Our target was phosphoglycolate phosphatase from Aquificota, and our binder was a nanobody of 119 residues. The site in question was a stretch of helical surface and its neighbouring loops, with a mixture of charged, aromatic and aliphatic side chains.

The target sequence was: MKAIIFDVDGVIVDVRESYHYAIKETAEFFLGQDVPVSVVKEIKFKKAINNDWDVTYEVIKEFGGEVEYSELVEKFTEIYEKLKYREKQLLSVEFFKELKSSGVPLGIVTGRPKGDLEFVLNRFNLRDFFDVTVDEDDVVDKNLRKPHPFPLHMCMESLGADMGIYVGDNNADREMVYFYRKIYGKPMKFVHFKRVVDIEVPADFETQSEEELKSFLLGEASRNLEGERVYLP

The starting nanobody was: QVQLVESGGGLVQAGGSLRLSCGASGTISRIDIMGWYRQASGKQRELVASISSSGSTLYADSVKGRFTISRDNAKNTVYLQMNSLKPEDTAVYYCKADELLRRGEIDYWGQGTQVTVSS

Folding the sequences together gives this model.
């Protein structure tokens, strides 16, 4: 059975005015100097660091600073609570309605903590479209978090799927899909949604357009493994 | 296009250590993922450890805590430090490098180096 799995940040939700600025402002607080958001983006996306606290820590280190990780997390959380209302939806309710009507299971695998995921799902009325969600808190062993393929494995097993498509926006997403294929041995396509981040990431399909993404995913949903029957609602 | 040369294999007593290295040569723009696989006699090749160009690592459960993968991006060289070796680690160890493409990837494999752990 085929499933479609989504990242949240940079795919469903535009975080350029929230998480990216939370990283910048947290780093500036501990460093006492300006940090360009372009440096934040370079470290996060080119180094495939998925956790924004880890991105913030790396930024502080590259500027020659030091910080206790727990103090970093506390300050980041304080700042993000103010910035999270700037987040904008990238994929519409109608996009998910059309995908859901195809009968293919939908999932989420995200580096967001549970509370931050629930915030955007509730705010944008998206909760009911997803049969399974895997957030950062669902993966207790930190060594198994994205780009490790375990969260994707959890999601696929919970969906009862044996092949799928992961929609992401960065190198951590691509690396997770690569390792999923190699470790768990199941077919997985990586789709790069380039709506908000202009980086080159190898992918089976890429687009900047919600409409092109929808057309590709619906086309994939209509395809079956040879000899399998699909019952569409 | 890319050639991988492994070194560091050999015979070692149980509980001992070996360090494998694999250098990539040839004309390439980028090697994105490097790693080590092993194949014991009569078995399928299995992943041992992998490392991306950003330094993200992944280990087989059977080697966690005993083996450490590392990488020198400037030299396109990957290393596997193998400690607390067991007879079950006896295998041919293969270096692998992946150049990731827009669609799919190109895999490069080394010739393999024998590691034998005596009891």
């Amino acid at each position: 059975m085929k499933a479609i799995i989504f990242d949240v940040d940079g795919v469903i939700v535009d975080v350029r005015e929230s998480y990216h600025y939370a990283i910048k402002e947290t780093a500036e607080f501990f460093l006492g100097q300006d940090v360009p958001v372009s440096v934040v983006k370079e470290i996060k996306f080119k180094k495939a660091i998925n956790n924004d606290w880890d991105v913030t820590y790396e930024v502080i280190k590259e500027f020659g600073g030091e910080v206790e990780y727990s103090e970093l997390v506390e300050k980041f959380t304080e700042i993000y609570e103010k910035l999270k209302y700037r987040e904008k939806q990238l994929l519409s309710v109608e996009f998910f309605k059309e995908l859901k009507s195809s009968g293919v299971p939908l999932g989420i695998v995200t580096g967001r903590p549970k509370g931050d995921l629930e915030f955007v799902l509730n705010r944008f009325n998206l909760r009911d479209f997803f049969d399974v969600t895997v957030d950062e808190d669902d993966v207790v062993d930190k060594n198994l978090r994205k780009p490790h393929p375990f969260p994707l494995h959890m999601c696929m097993e919970s969906l009862g799927a044996d092949m799928g498509i992961y929609v992401g926006d960065n190198n951590a997403d691509r690396e997770m899909v690569y390792f999923y294929r190699k470790i768990y041995g199941k077919p997985m396509k990586f789709v790069h949604f380039k709506r908000v981040v202009d980086i080159e990431v190898p992918a089976d399909f890429e687009t900047q357009s919600e409409e092109e993404l929808k057309s590709f995913l619906l086309g994939e949903a209509s395809r079956n493994l040879e000899g399998e029957r699909v019952y569409l609602p | 296009q890319v050639q991988l040369v492994e070194s560091g294999g050999g015979l070692v007593q149980a509980g001992g250590s070996l360090r494998l290295s694999c250098g990539a040569s040839g004309t390439i723009s980028r090697i994105d993922i490097m790693g080590w696989y092993r194949q014991a006699s009569g078995k399928q090749r299995e992943l041992v450890a992998s490392i991306s160009s950003s330094g993200s690592t992944l280990y087989a459960d059977s080697v966690k805590g005993r083996f450490t993968i590392s990488r020198d991006n400037a030299k396109n060289t990957v290393y596997l430090q193998m400690n607390s070796l067991k007879p079950e680690d006896t295998a041919v160890y293969y270096c692998k490098a992946d150049e990731l493409l827009r669609r799919g990837e190109i895999d490069y494999w080394g010739q393999g180096t024998q590691v034998t752990v005596s009891s």

Residues were numbered sequentially along each chain, with no antibody numbering scheme. However plausible they may sound, all the structures and binding effects here were computed, and none was measured. Each mutant was built on the best design so far, the incumbent, and judged against it.

## Mutant 1: R30K

The predicted effect of R30K on binding was neutral. This replacement exchanged one long, positive side chain for another in the nanobody's CDR1. Neither the starting design nor the mutant could be placed reliably on the target, so we had no contacts to compare, and the start remained the incumbent.

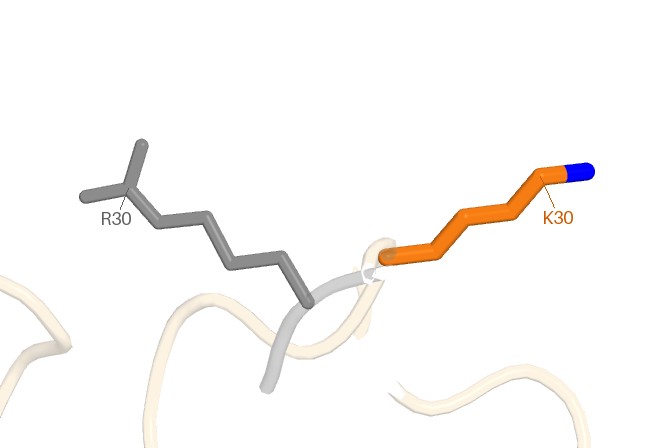
The R30K replacement, with no target residue near enough to draw; in close-ups the old side chain is gray, the new one orange and target residues blue. In every panel, a dashed line is a polar contact in that particular model; the text counts only contacts that most of the models share.

## Mutant 2: S54D, L58F and L100E

Modelled with the target, the variant carrying S54D, L58F and L100E seemed a weaker binder. It added negative charge to both CDR2 and CDR3 and put an aromatic ring at CDR2 position 58. Its placement was still uncertain, so no contact explained the loss, and no single replacement could be blamed. We kept the start.

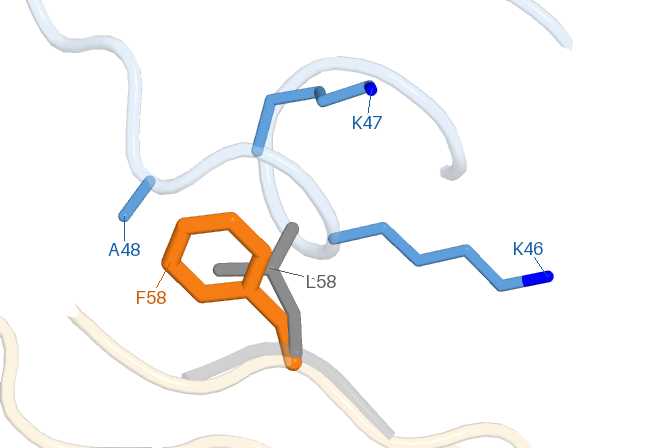
L58F near target Lys46, Lys47 and Ala48, with the old binder laid onto the new pose.

## Mutant 3: S50W, L58D and L101F

Incorporating S50W, L58D and L101F was predicted to reduce affinity. CDR2 received a bulky tryptophan and a carboxylate, while CDR3 traded a leucine for a phenylalanine. Again no trustworthy complex emerged to show why, and all three were discarded.

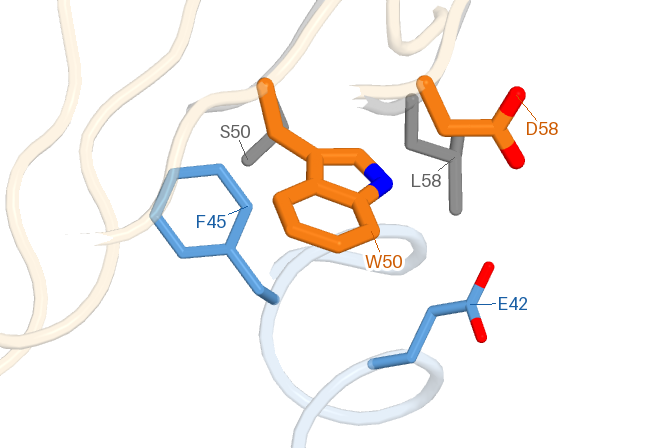
L58D and S50W near target Glu42 and Phe45, with the old binder laid onto the new pose.

## Mutant 4: D98V

The next change was D98V, and the nanobody's predicted hold on the target became far tighter. With aspartate at this CDR3 position, the model had found no convincing arrangement. With valine it did, and the new side chain rested against the target's Tyr178.

A carboxylate is costly to strip of water, whereas a small hydrocarbon side chain sits comfortably beside an aromatic ring. That difference probably let the loop settle on the target. This mutant became the incumbent.

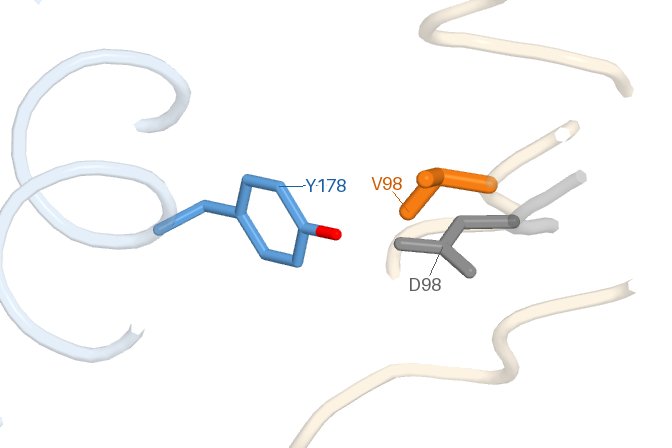
D98V beside target Tyr178.

## Mutant 5: R102N

The R102N replacement enhanced predicted affinity. In CDR3, Arg102 had been hydrogen bonded to the target's Asp204, backbone to backbone. Asn102 kept that bond and added one to the backbone of the target's Ala203.

Asparagine's short amide is well suited to pairing with an exposed main chain, and the added bond plausibly accounted for the gain. We carried Asn102 forward with Val98.

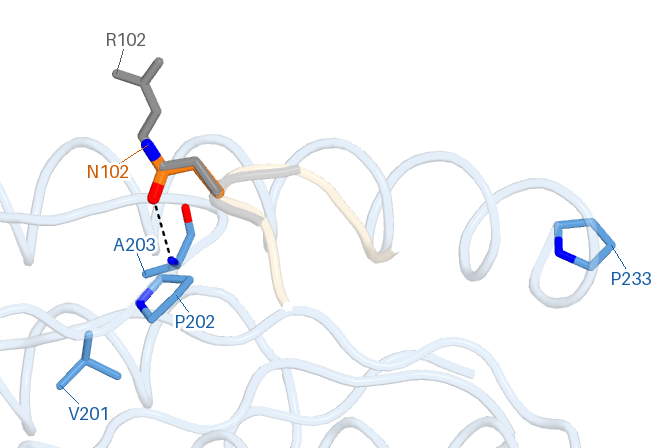
R102N with target Val201, Pro202, Ala203 and Pro233.

## Mutant 6: R30K

Judged against the new incumbent, R30K again had an essentially neutral effect on predicted binding. This time we could see its surroundings: the nanobody's Arg30 lay against the target's Pro202, while lysine only grazed it. Apparently that packing mattered little, at least while the side chain stayed long and positive. Arginine remained.

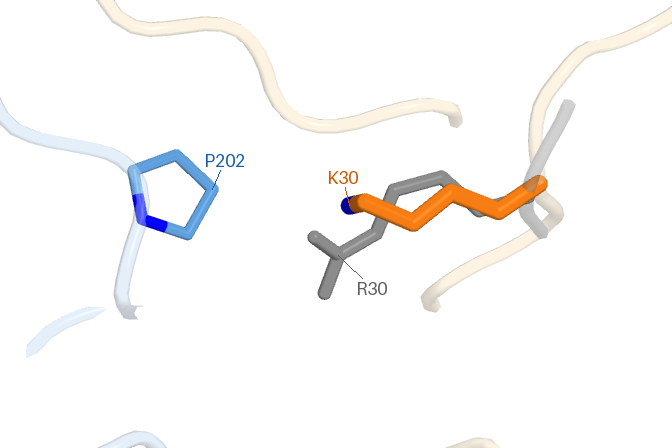
R30K beside target Pro202.

## Mutant 7: V98T

The V98T variant, modelled in the complex, appeared to bind more weakly. Threonine has nearly the shape of valine, with a hydroxyl in place of a methyl group. It still leaned on the target's Tyr178 and even formed a hydrogen bond with it.

An extra hydrogen bond is not necessarily a gain, because a hydroxyl must give up water to make it. As with aspartate, polarity seemed unwelcome here, and Val98 stayed.

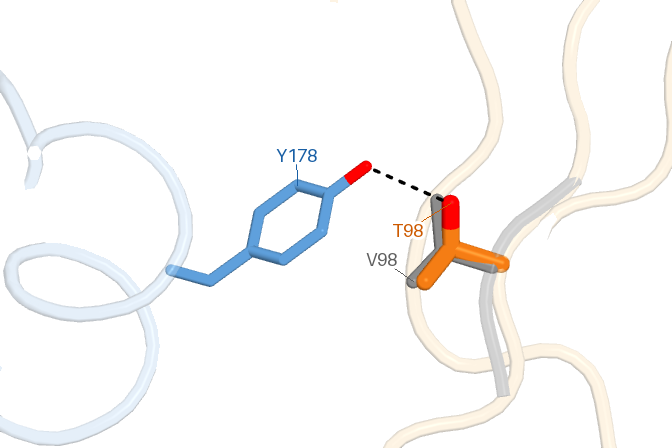
V98T beside target Tyr178.

## Mutant 8: S54D

Introducing S54D on its own was predicted to cut affinity sharply. In CDR2, Ser54 had nestled against the target's Lys47 and hydrogen bonded to its backbone. With aspartate, the complex could no longer be modelled with confidence.

You might have expected an acid to suit a neighbouring lysine, but the hydrogen bond had been to the main chain. Serine's hydroxyl can donate such a bond and a carboxylate cannot, which may have contributed to the loss. We retained serine.

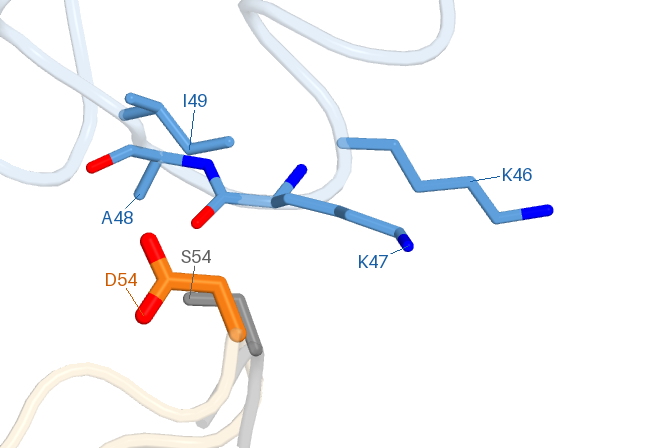
S54D near target Lys46, Lys47, Ala48 and Ile49, with the variant laid onto the earlier design's pose.

## Mutant 9: N102L

With N102L, the computed grip on the target was far looser. The nanobody's Asn102 had bonded to the backbones of the target's Ala203 and Asp204. Leucine lost those bonds and merely brushed Pro202, Ala203 and Asp204.

Leucine is close to asparagine in size but has no polar side-chain atoms. Since even the main-chain bond that arginine had supported disappeared, the loop probably shifted as well. Asn102 stayed.

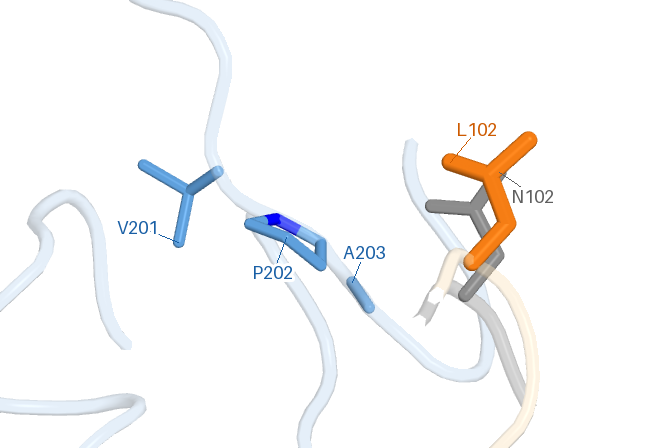
N102L with target Val201, Pro202 and Ala203.

## Mutant 10: V98M

The V98M replacement greatly reduced predicted affinity. Methionine packed against the target's Tyr178 just as valine had, so the contacts alone did not explain the result. Taken with aspartate and threonine, it suggested that this position needed a side chain both nonpolar and compact, and that methionine was too long or flexible. Valine remained.

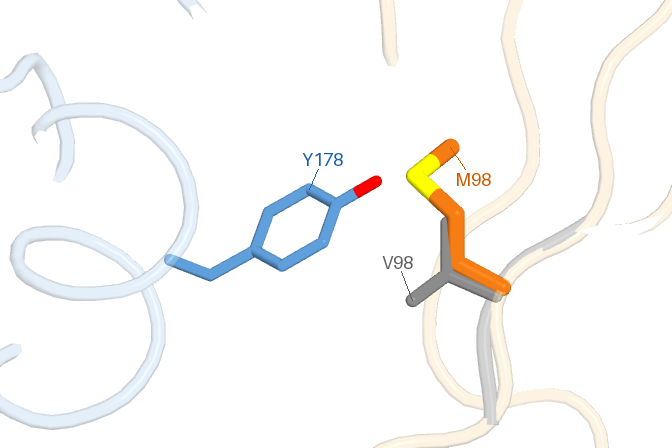
V98M beside target Tyr178.

## Mutant 11: S53K, S56G and L101I

Together, S53K, S56G and L101I improved predicted binding. In CDR2, Ser53 had made no lasting contact, and Lys53 just reached the target's Glu175. Ser56 had skimmed the target's Lys47, Ala48 and Pro147, while glycine skimmed only Pro147. In CDR3, Leu101 had lightly touched the target's Arg174, Pro202 and Ala203, whereas Ile101 hydrogen bonded to Arg174 through its own backbone.

Unchanged residues found new partners too. The nanobody's Ser52 packed against Glu175, Ser54 hydrogen bonded to that glutamate, and Arg103 bonded to the backbone of Asp204. Its Asp61 no longer sat near the like charge of the target's Asp141. In exchange, its Lys64 left the target's Asn143, and Asn102 lost its main-chain bond with Asp204.

The interface seemed to have reseated slightly, and we could not credit any single replacement. All three entered the incumbent.

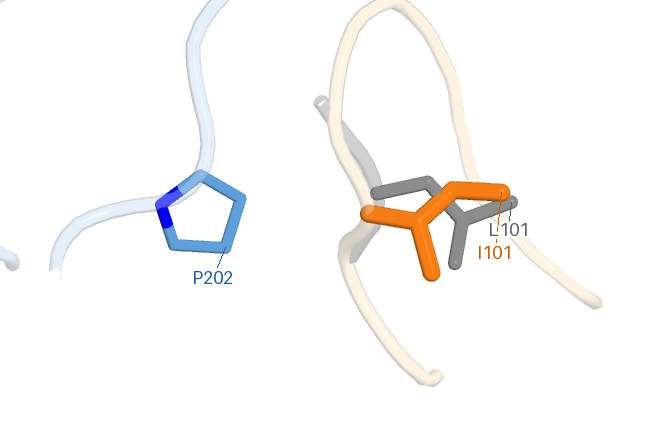
L101I beside target Pro202.

## Mutant 12: L100V

The L100V variant was modelled as a far weaker binder. In CDR3, Leu100 had packed against the target's Arg174, Tyr178 and Pro202, and with valine the model lost any reliable placement. Valine is also hydrophobic, but it is shorter and branches nearer the backbone. It probably could not fill the space among those residues, so leucine stayed.

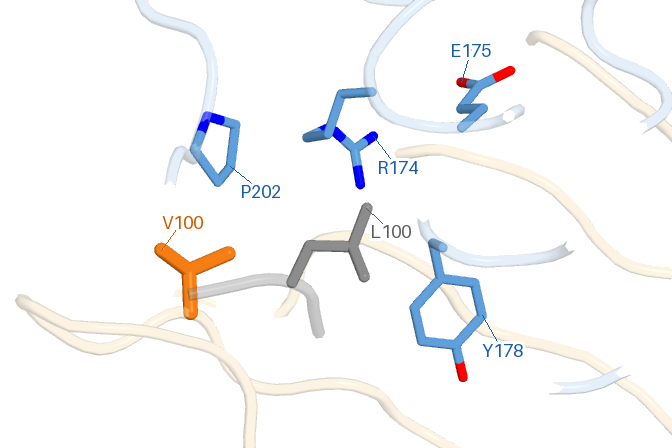
L100V with target Arg174, Glu175, Tyr178 and Pro202.

## Mutant 13: S54R

Incorporating S54R lowered predicted affinity. The nanobody's Ser54 now lay against the target's Ala48 and hydrogen bonded to Glu175. Arginine kept the Ala48 contact, reached the target's Asn171 and formed a salt bridge with Glu175. However, the nanobody's Ser52 lost its packing on Glu175, and Arg103 lost its bond to the Asp204 backbone.

Making room for the large side chain apparently cost more than the salt bridge returned. With either charge disfavored here, we kept the small, neutral serine.

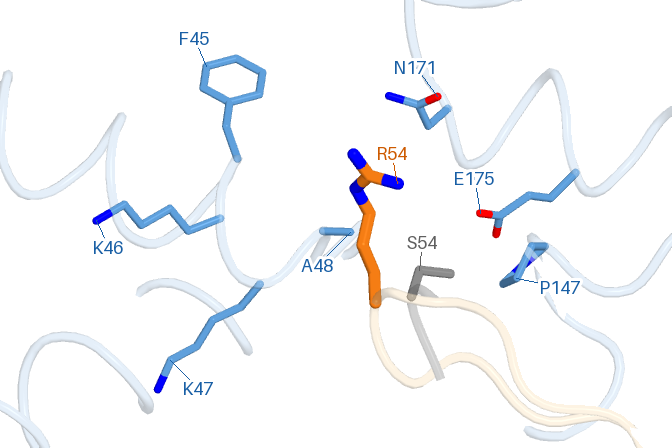
S54R with target Phe45, Lys46, Lys47, Ala48, Pro147, Asn171 and Glu175.

## Mutant 14: G104Y

The change G104Y left the predicted hold far looser. The backbone of Gly104, in CDR3, had hydrogen bonded to the target's Arg174, which tyrosine scarcely touched. The backbone of Asn102 picked up a bond to Arg174, but Ile101 lost its own, and Asn102 and Arg103 lost their bonds to the target backbone at Ala203 and Asp204, respectively.

Glycine allows close approaches and backbone angles that other residues resist, so tyrosine probably distorted the loop. The incumbent stood.

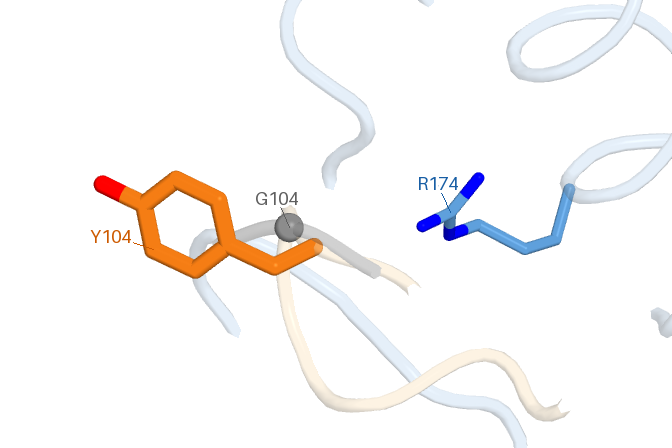
G104Y beside target Arg174.

## What the predictions favored

The best design was mutant 11, carrying S53K, S56G, D98V, L101I and R102N. It formed a confidently modelled complex and was predicted to bind far better than the start.

Its sequence was: QVQLVESGGGLVQAGGSLRLSCGASGTISRIDIMGWYRQASGKQRELVASISKSGGTLYADSVKGRFTISRDNAKNTVYLQMNSLKPEDTAVYYCKAVELINRGEIDYWGQGTQVTVSS

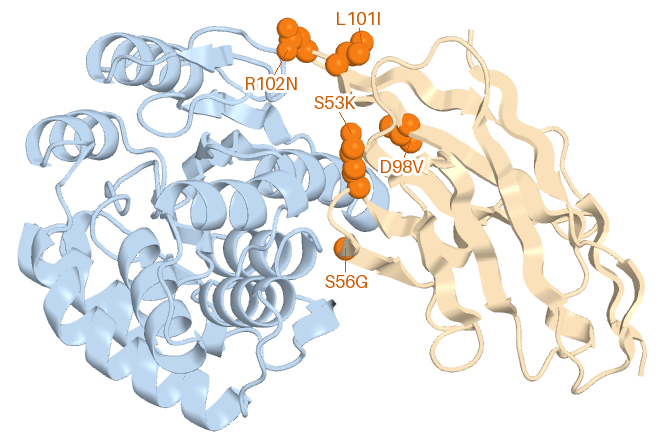
The whole final complex, with the target pale blue, the binder pale orange and side chains that differ from the start as orange spheres.

At the centre, the predictions favored nonpolar packing around the target's Tyr178, with compact valine at nanobody position 98 and the longer leucine at 100. The nanobody's Ile33, Ser50, Ser52 and Leu58 covered the adjacent Phe179, Lys96 hydrogen bonded to Tyr178, and Glu105 formed salt bridges with the target's Arg181 and Lys182, though none of these was tested alone.

Around that centre, the models favored close-fitting hydrogen bonds: asparagine at 102 for the target's Ala203 backbone, glycine at 104 for Arg174, and serine at 54 for Glu175. Position 30 accepted either arginine or lysine. The predictions argued against polarity or extra length at 98, shortening at 100, charge at 54, a hydrophobic replacement at 102 and bulk at 104.